# Nanobody variants against a HigA family antidote

The target is an addiction module HigA family antidote from Pseudomonadota.

Target sequence: MSNSLIIKTITEDTTMMHSYPHPGEILKETVFTPLHLSVTDAAERLSMSRVALSRVLNGKAGISPDLALRLEKAGVSTARFWINLQANYDLWLARQHEQPSVRPLQATAA

Starting nanobody, numbered sequentially rather than by an antibody scheme: EVQLLESGGGEVQPGGSLRLSCAASGFTFSSNTMSWYRQAPGKQREWVSIIMISGRAYYAESVKGRFTISRDNAKNTLYLQMSSLRAEDTAVYYCARIGGLNNLLGTLEPDYWGQGTLVTVKP

All structures and changes in binding described here are computed predictions, not measurements.

## Round 1: L105D and T107G

In the binder's CDR3 loop, L105 grazes target S77, and T107 grazes S77 and F81. What do L105D and T107G do?

Predicted affinity falls, and the starting design remains the current lead. The variant cannot be placed reliably on the target, so contacts cannot tell us whether the new charge or the more flexible backbone is responsible.

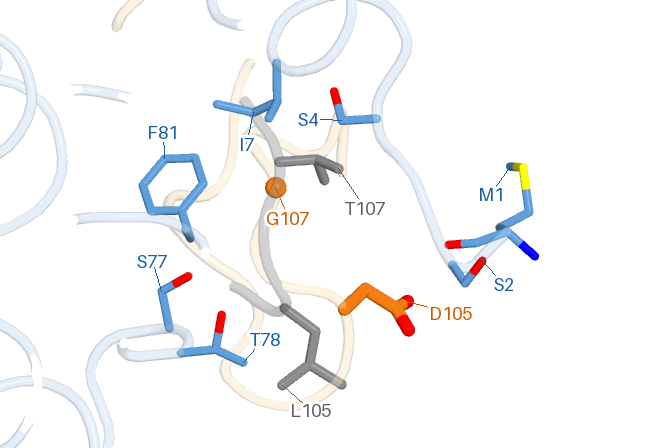
L105D and T107G near target S77, T78 and F81, with old side chains gray, new ones orange and target residues blue. In every panel, a dashed line is a polar contact in that particular model; a bond that most other predictions lack is treated as absent in the text.

## Round 2: G100Y and L105G

Binder G100 lies just within reach of target T30, as L105 does of S77. How does CDR3 respond to G100Y with L105G?

Predicted affinity holds about level, and neither mutation is kept. The binder shifts: Y100 rests on target T30 and P34, and the G105 backbone hydrogen-bonds to target S77. New contacts do not guarantee an improvement.

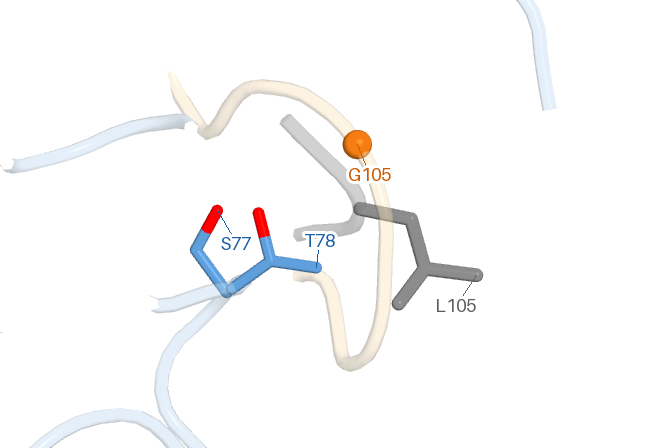
L105G beside target S77 and T78.

## Round 3: Y58I and G106K

In CDR2, Y58 lies against target S19, Y20, P21 and E25 and hydrogen-bonds to E25, while G106 in CDR3 brushes target F81. What follows from Y58I and G106K?

The variant is expected to be a weaker binder, and its position is uncertain. Isoleucine lacks tyrosine's ring and hydroxyl, a plausible cost, though the lysine may also contribute.

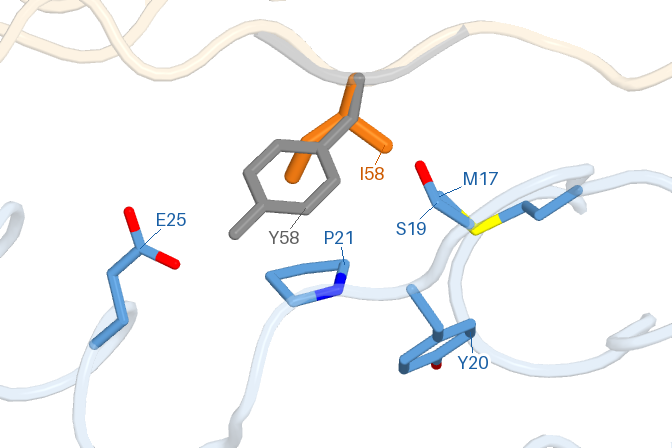
Y58I, laid onto the earlier pose, with target S19, Y20, P21 and E25.

## Round 4: G100Q and G106W

Two binder glycines, G100 and G106, lightly touch target T30 and F81, respectively. What if G100Q and G106W give them side chains?

The result is inferior by the score, with no dependable binding geometry. Since position 100 tolerates tyrosine in round 2, bulk at 106 is the likelier problem, although it is not tested alone.

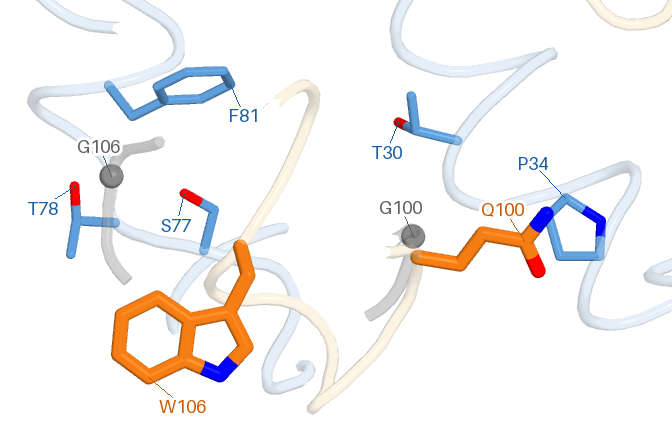
G100Q and G106W, laid onto the earlier pose, near target T30, P34 and F81.

## Round 5: Y58N and E109Y

Binder Y58 covers target S19 to P21 and E25. In CDR3, E109 meets target N3 and S4, hydrogen-bonding to the S4 backbone. How do Y58N and E109Y fare?

Predicted affinity falls sharply, and no clear arrangement emerges. Asparagine can form hydrogen bonds but probably cannot replace the ring's broad surface; losing the glutamate may add to the cost.

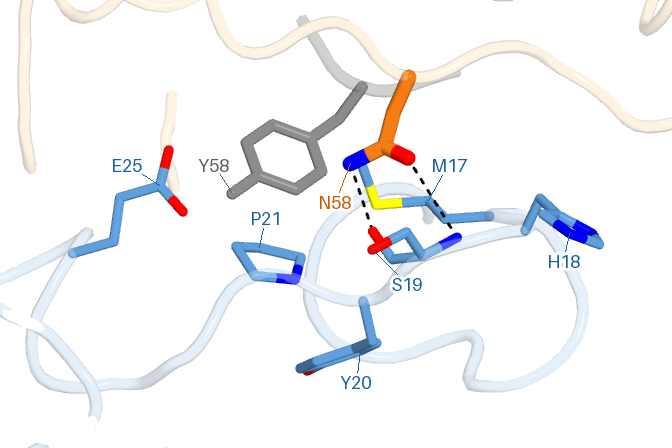
Y58N with target S19, Y20, P21 and E25.

## Round 6: L105N and T107M

Binder L105 and T107 still only skim target S77, with T107 also near F81. Where do L105N and T107M take the design?

It is expected to be a stronger binder and becomes the current lead. In a shifted pose, M107 settles against target T30 and F81, while N105 has no lasting partner. Framework Y37 gains a hydrogen bond to the target K8 backbone. Methionine's long, nonpolar side chain may reach a surface that threonine cannot, but the gain belongs to the pair.

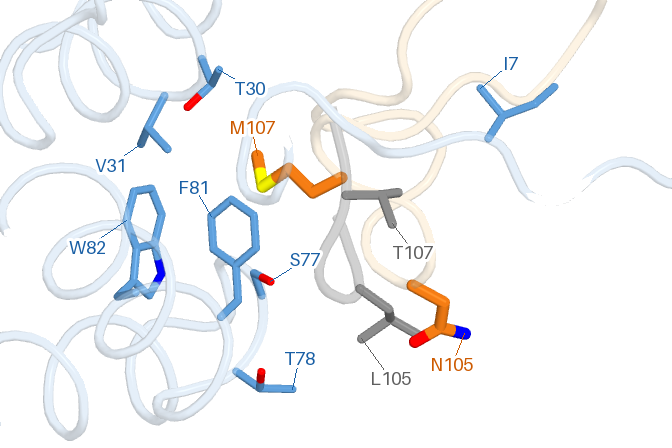
L105N and T107M near target T30, S77 and F81.

## Round 7: M52F and P110Q

In the current lead, CDR2's M52 contacts target E29, and CDR3's P110 contacts target T9. What comes of M52F and P110Q?

Predicted affinity rises, and both mutations carry forward. The binder shifts again, with F52 spanning target P21, E25 and E29 and neighboring I53 pressing against target E29 and T33. Q110 makes no consistent contact. A flat ring may cover this part of the target better than methionine, though removing proline could also reshape CDR3.

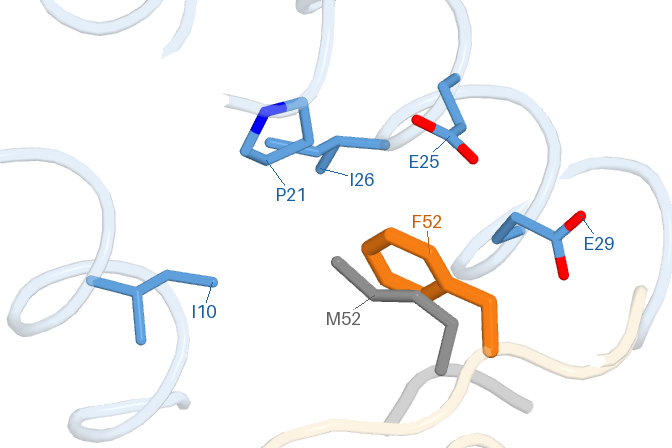
M52F among target P21, E25 and E29.

## Round 8: T33Y and G99L

The binder's own T33, in CDR1, grazes target E29, and its G99 grazes target S4. What happens when T33Y and G99L enlarge both?

This variant is far inferior by the score and has no trustworthy pose. Either larger side chain might crowd the binder's loops, since light contact need not mean free space.

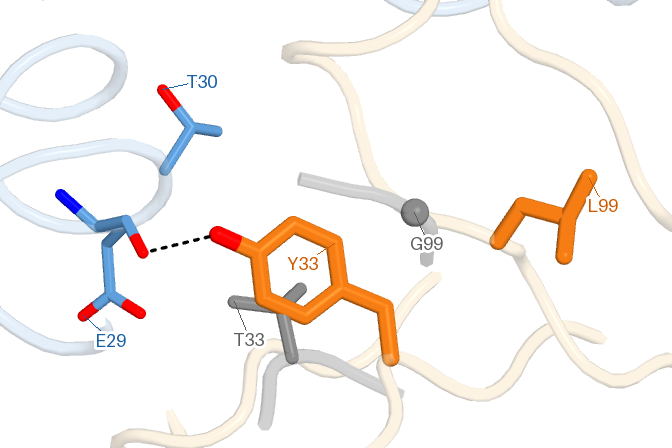
Binder T33Y and G99L near target E29 and T30.

## Round 9: Y58Q and Q110M

Binder Y58 retains its packing and its hydrogen bond to target E25, whereas Q110 has no regular partner. How does Y58Q with Q110M compare?

It is expected to be a much weaker binder, and its placement is unresolved. Glutamine is polar but has no ring, which again suggests that aromatic packing matters at 58.

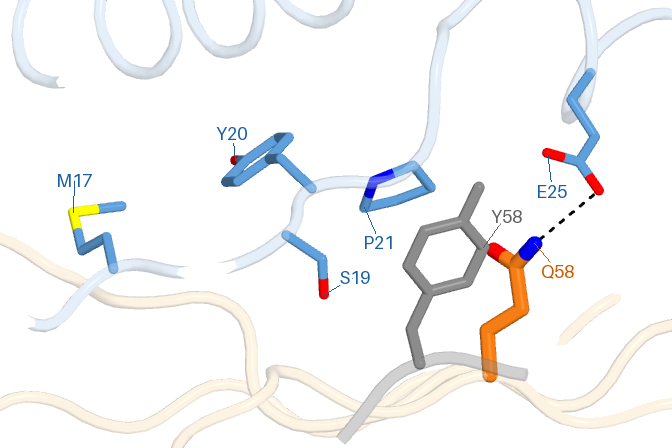
Y58Q beside target S19, Y20, P21 and E25.

## Round 10: Y58T and L104Y

Binder Y58 sits on the target loop from S19 to P21, and L104 in CDR3 leans on target G75. What is the effect of Y58T plus L104Y?

There is a large fall in predicted affinity, with no convincing model of the complex. Threonine keeps a hydroxyl but is probably too short to stand in for tyrosine. The share due to L104Y is unknown.

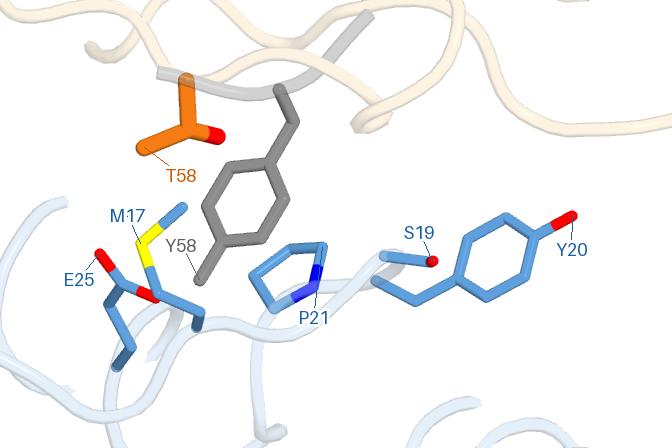
Y58T near target S19, Y20, P21 and E25.

## Round 11: R56K and E109H

In CDR2, R56 forms a salt bridge with target E25, while binder E109 now only brushes target N3. Do R56K and E109H change anything?

The variant is inferior by the score. K56 keeps the salt bridge and H109 meets target I6, but binder L104 leaves target G75. Arginine's broader charged group may suit E25 better, though the contacts offer no clear explanation.

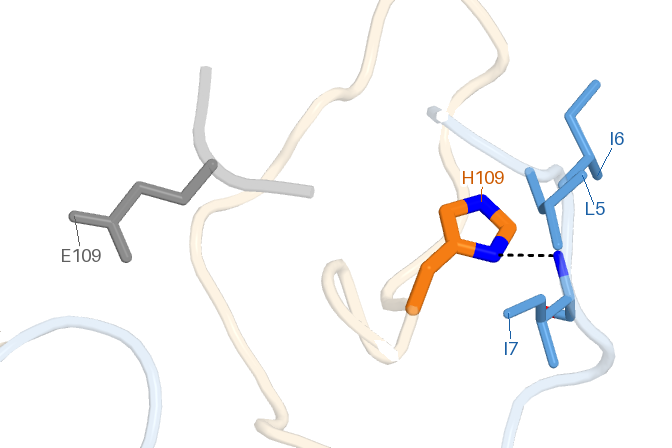
E109H near target L5, I6 and I7, with the old binder laid onto the new pose.

## Round 12: I98W and D111Y

At the base of CDR3, I98 contacts target I6 and I7. Binder D111 contacts target S4 and I6 and hydrogen-bonds to the L5 backbone. What do I98W and D111Y bring?

Predicted affinity falls. W98 additionally reaches target I10 and T30, but Y111 merely grazes target N3, and binder I50 and L101 lose packing. Those losses, along with the aspartate's hydrogen bond, may outweigh what tryptophan adds.

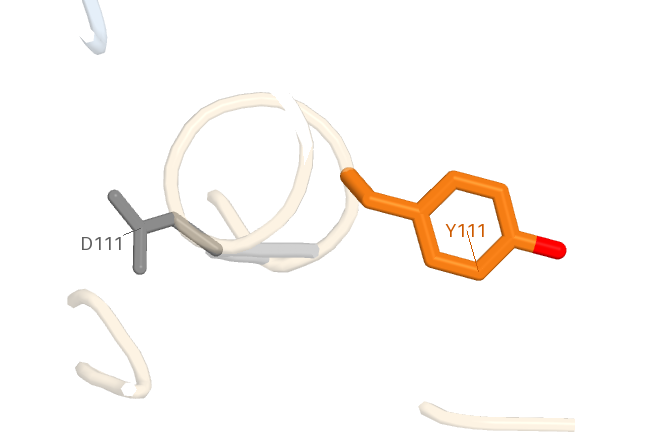
D111Y, with the old binder laid onto the new pose and no target residue close enough to draw.

## Round 13: R56F and L101P

Binder R56 pairs with target E25. In CDR3, L101 nestles against target S4, T30, F81 and W82 and shares a backbone hydrogen bond with S77. How do R56F and L101P perform?

A much weaker binder is expected, with no reliable pose. Either mutation could be responsible: phenylalanine cannot form a salt bridge, and proline restricts the backbone and removes its hydrogen-bond donor.

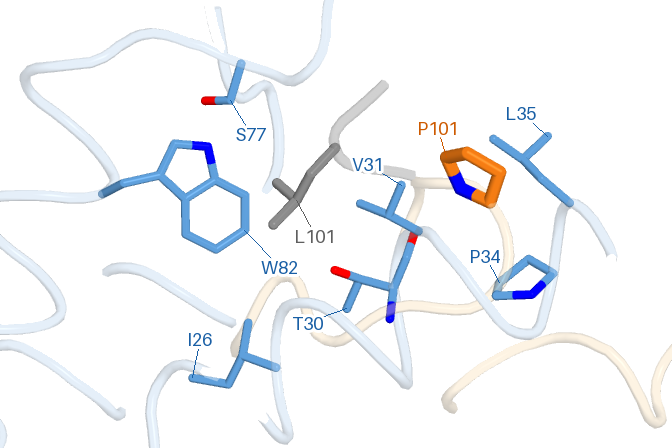
L101P, laid onto the earlier pose, near target T30, S77 and W82.

## Round 14: I53R and N103W

Binder I53 lies against target E29, T33 and P34, its backbone hydrogen-bonded to E29. In CDR3, N103 touches target G75, and their backbones hydrogen-bond. What about I53R with N103W?

Predicted affinity falls steeply, and the binding geometry is unclear. The long, charged arginine or the bulky tryptophan may fit poorly where the chains approach so closely.

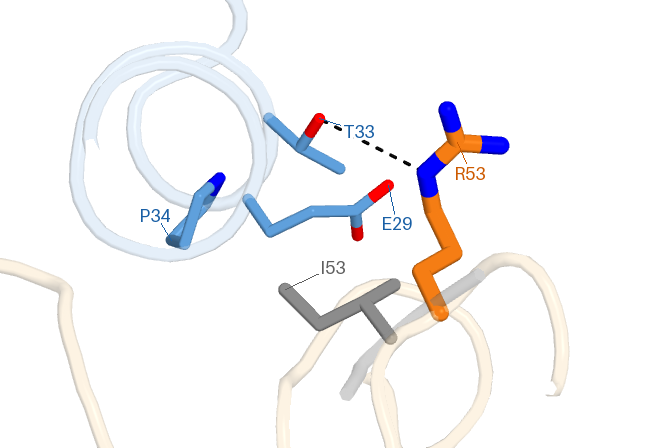
I53R beside target E29, T33 and P34.

## Round 15: L104N and Q110P

Binder L104 rests on target G75, and Q110 has no stable contact. What results from L104N together with Q110P, which restores the starting proline?

The variant is superior by the score and becomes the current lead. In a shifted pose, N104 hydrogen-bonds to target T78, lies against R80 and bonds through its backbone to N84. The backbones of binder L101 and G106 bond to target S77 and N88, respectively, while binder I98 leaves target I6 and I7. Asparagine plausibly suits these polar neighbors, and P110, without a steady contact itself, may stiffen the loop.

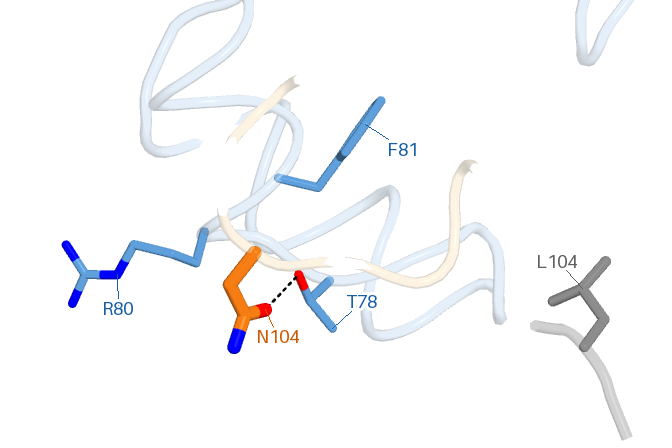
L104N near target T78, R80 and F81, with the old binder laid onto the new pose.

## Round 16: N103F and N105L

Binder N103 now sits against target F81, and N105 skims target N84 and N88. What if N103F and N105L make both hydrophobic?

By the score, the result is far inferior. The pose changes, leaving F103 in faint contact with target G75 and V76, and L105 against target T78. Binder L101 and N104 lose their hydrogen bonds to target S77 and T78, suggesting that the pair disrupts the loop's arrangement.

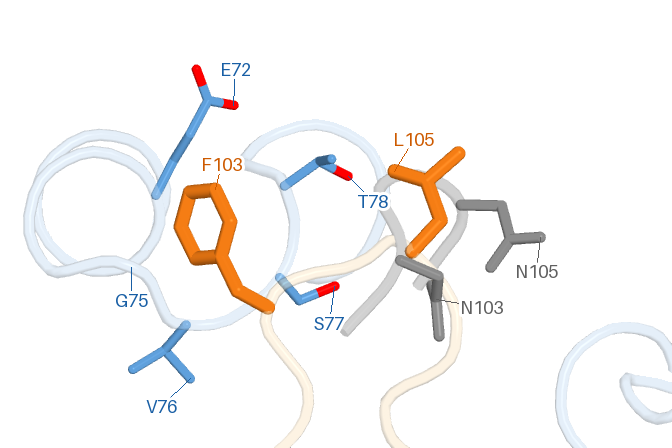
N103F and N105L near target G75, V76 and T78, with the old binder laid onto the new pose.

## Round 17: I50M and N105S

In CDR2, I50 contacts target I10, while binder N105 lightly touches target N84 and N88. Where do I50M and N105S leave the design?

Predicted affinity is essentially unchanged, so the current lead stays. With the binder repositioned, M50 meets target P21 and the S105 backbone hydrogen-bonds to target N88, while binder I53 loses packing against target E29. Gains and losses appear to balance.

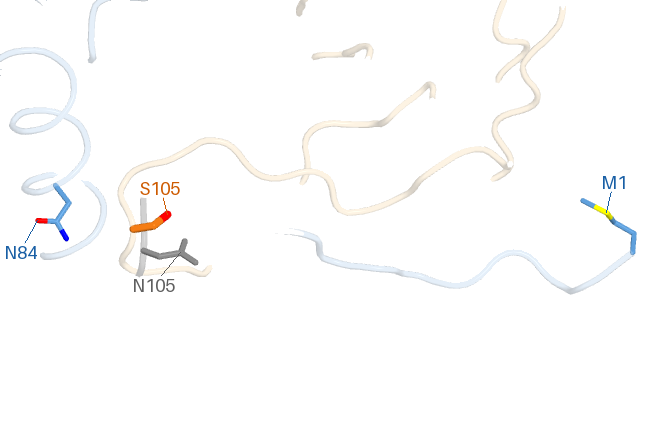
N105S with target M1 and N84.

## Round 18: R56H and G106L

Binder R56 holds its salt bridge to target E25, and the G106 backbone hydrogen-bonds to target T11 and N88. How do R56H and G106L turn out?

This variant is expected to be a much weaker binder. H56 touches and hydrogen-bonds to E25 without a salt bridge, and in the altered pose L106 only grazes target S2. Both the lost charge pairing and the lost backbone bonds are plausible causes.

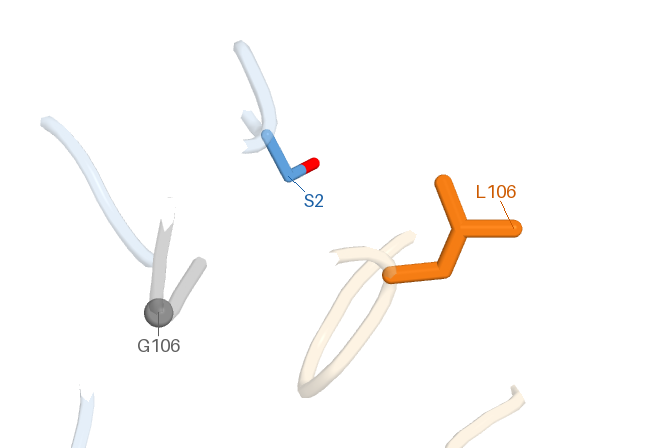
G106L near target S2, with the old binder laid onto the new pose.

## What this target wants from a binder

The best design is the lead from round 15. It differs from the start by M52F, L104N, L105N and T107M, and is expected to be a much stronger binder.

Final sequence: EVQLLESGGGEVQPGGSLRLSCAASGFTFSSNTMSWYRQAPGKQREWVSIIFISGRAYYAESVKGRFTISRDNAKNTLYLQMSSLRAEDTAVYYCARIGGLNNNNGMLEPDYWGQGTLVTVKP

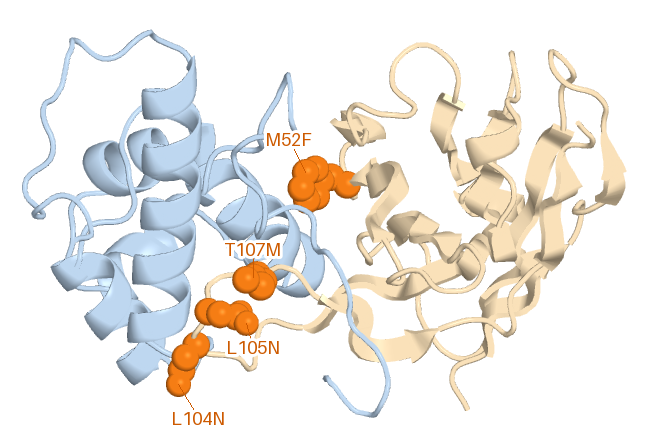
The final complex, with the target pale blue, the binder pale orange and side chains that differ from the start as orange spheres.

Because mutations come in pairs, preferences at single positions are inferences. In CDR2, the predictions favor aromatic F52 and Y58 around target P21 and E25, with arginine at 56 to pair with E25. Binder I53 supplies nonpolar packing and, like S54, hydrogen-bonds to target E29.

In CDR3, they favor leucine at 101 against target T30 and F81, small polar residues at 103 to 105, and glycine at 106, whose backbone bonds to target T11 and N88. Binder M107 ends up against target T9 and E12, and L108 against target I10 and I26. Framework Y37, W47 and W113 add aromatic cover for target I7, I10 and M17, while binder R45 pairs its backbone with target I6 and K8.

The predictions argue against replacing binder Y58 or R56, enlarging G106, putting proline at 101 or placing a bulky aromatic at 103. They favor preserving the CDR2 contacts and the hydrogen bonds of CDR3 over simply adding bulk.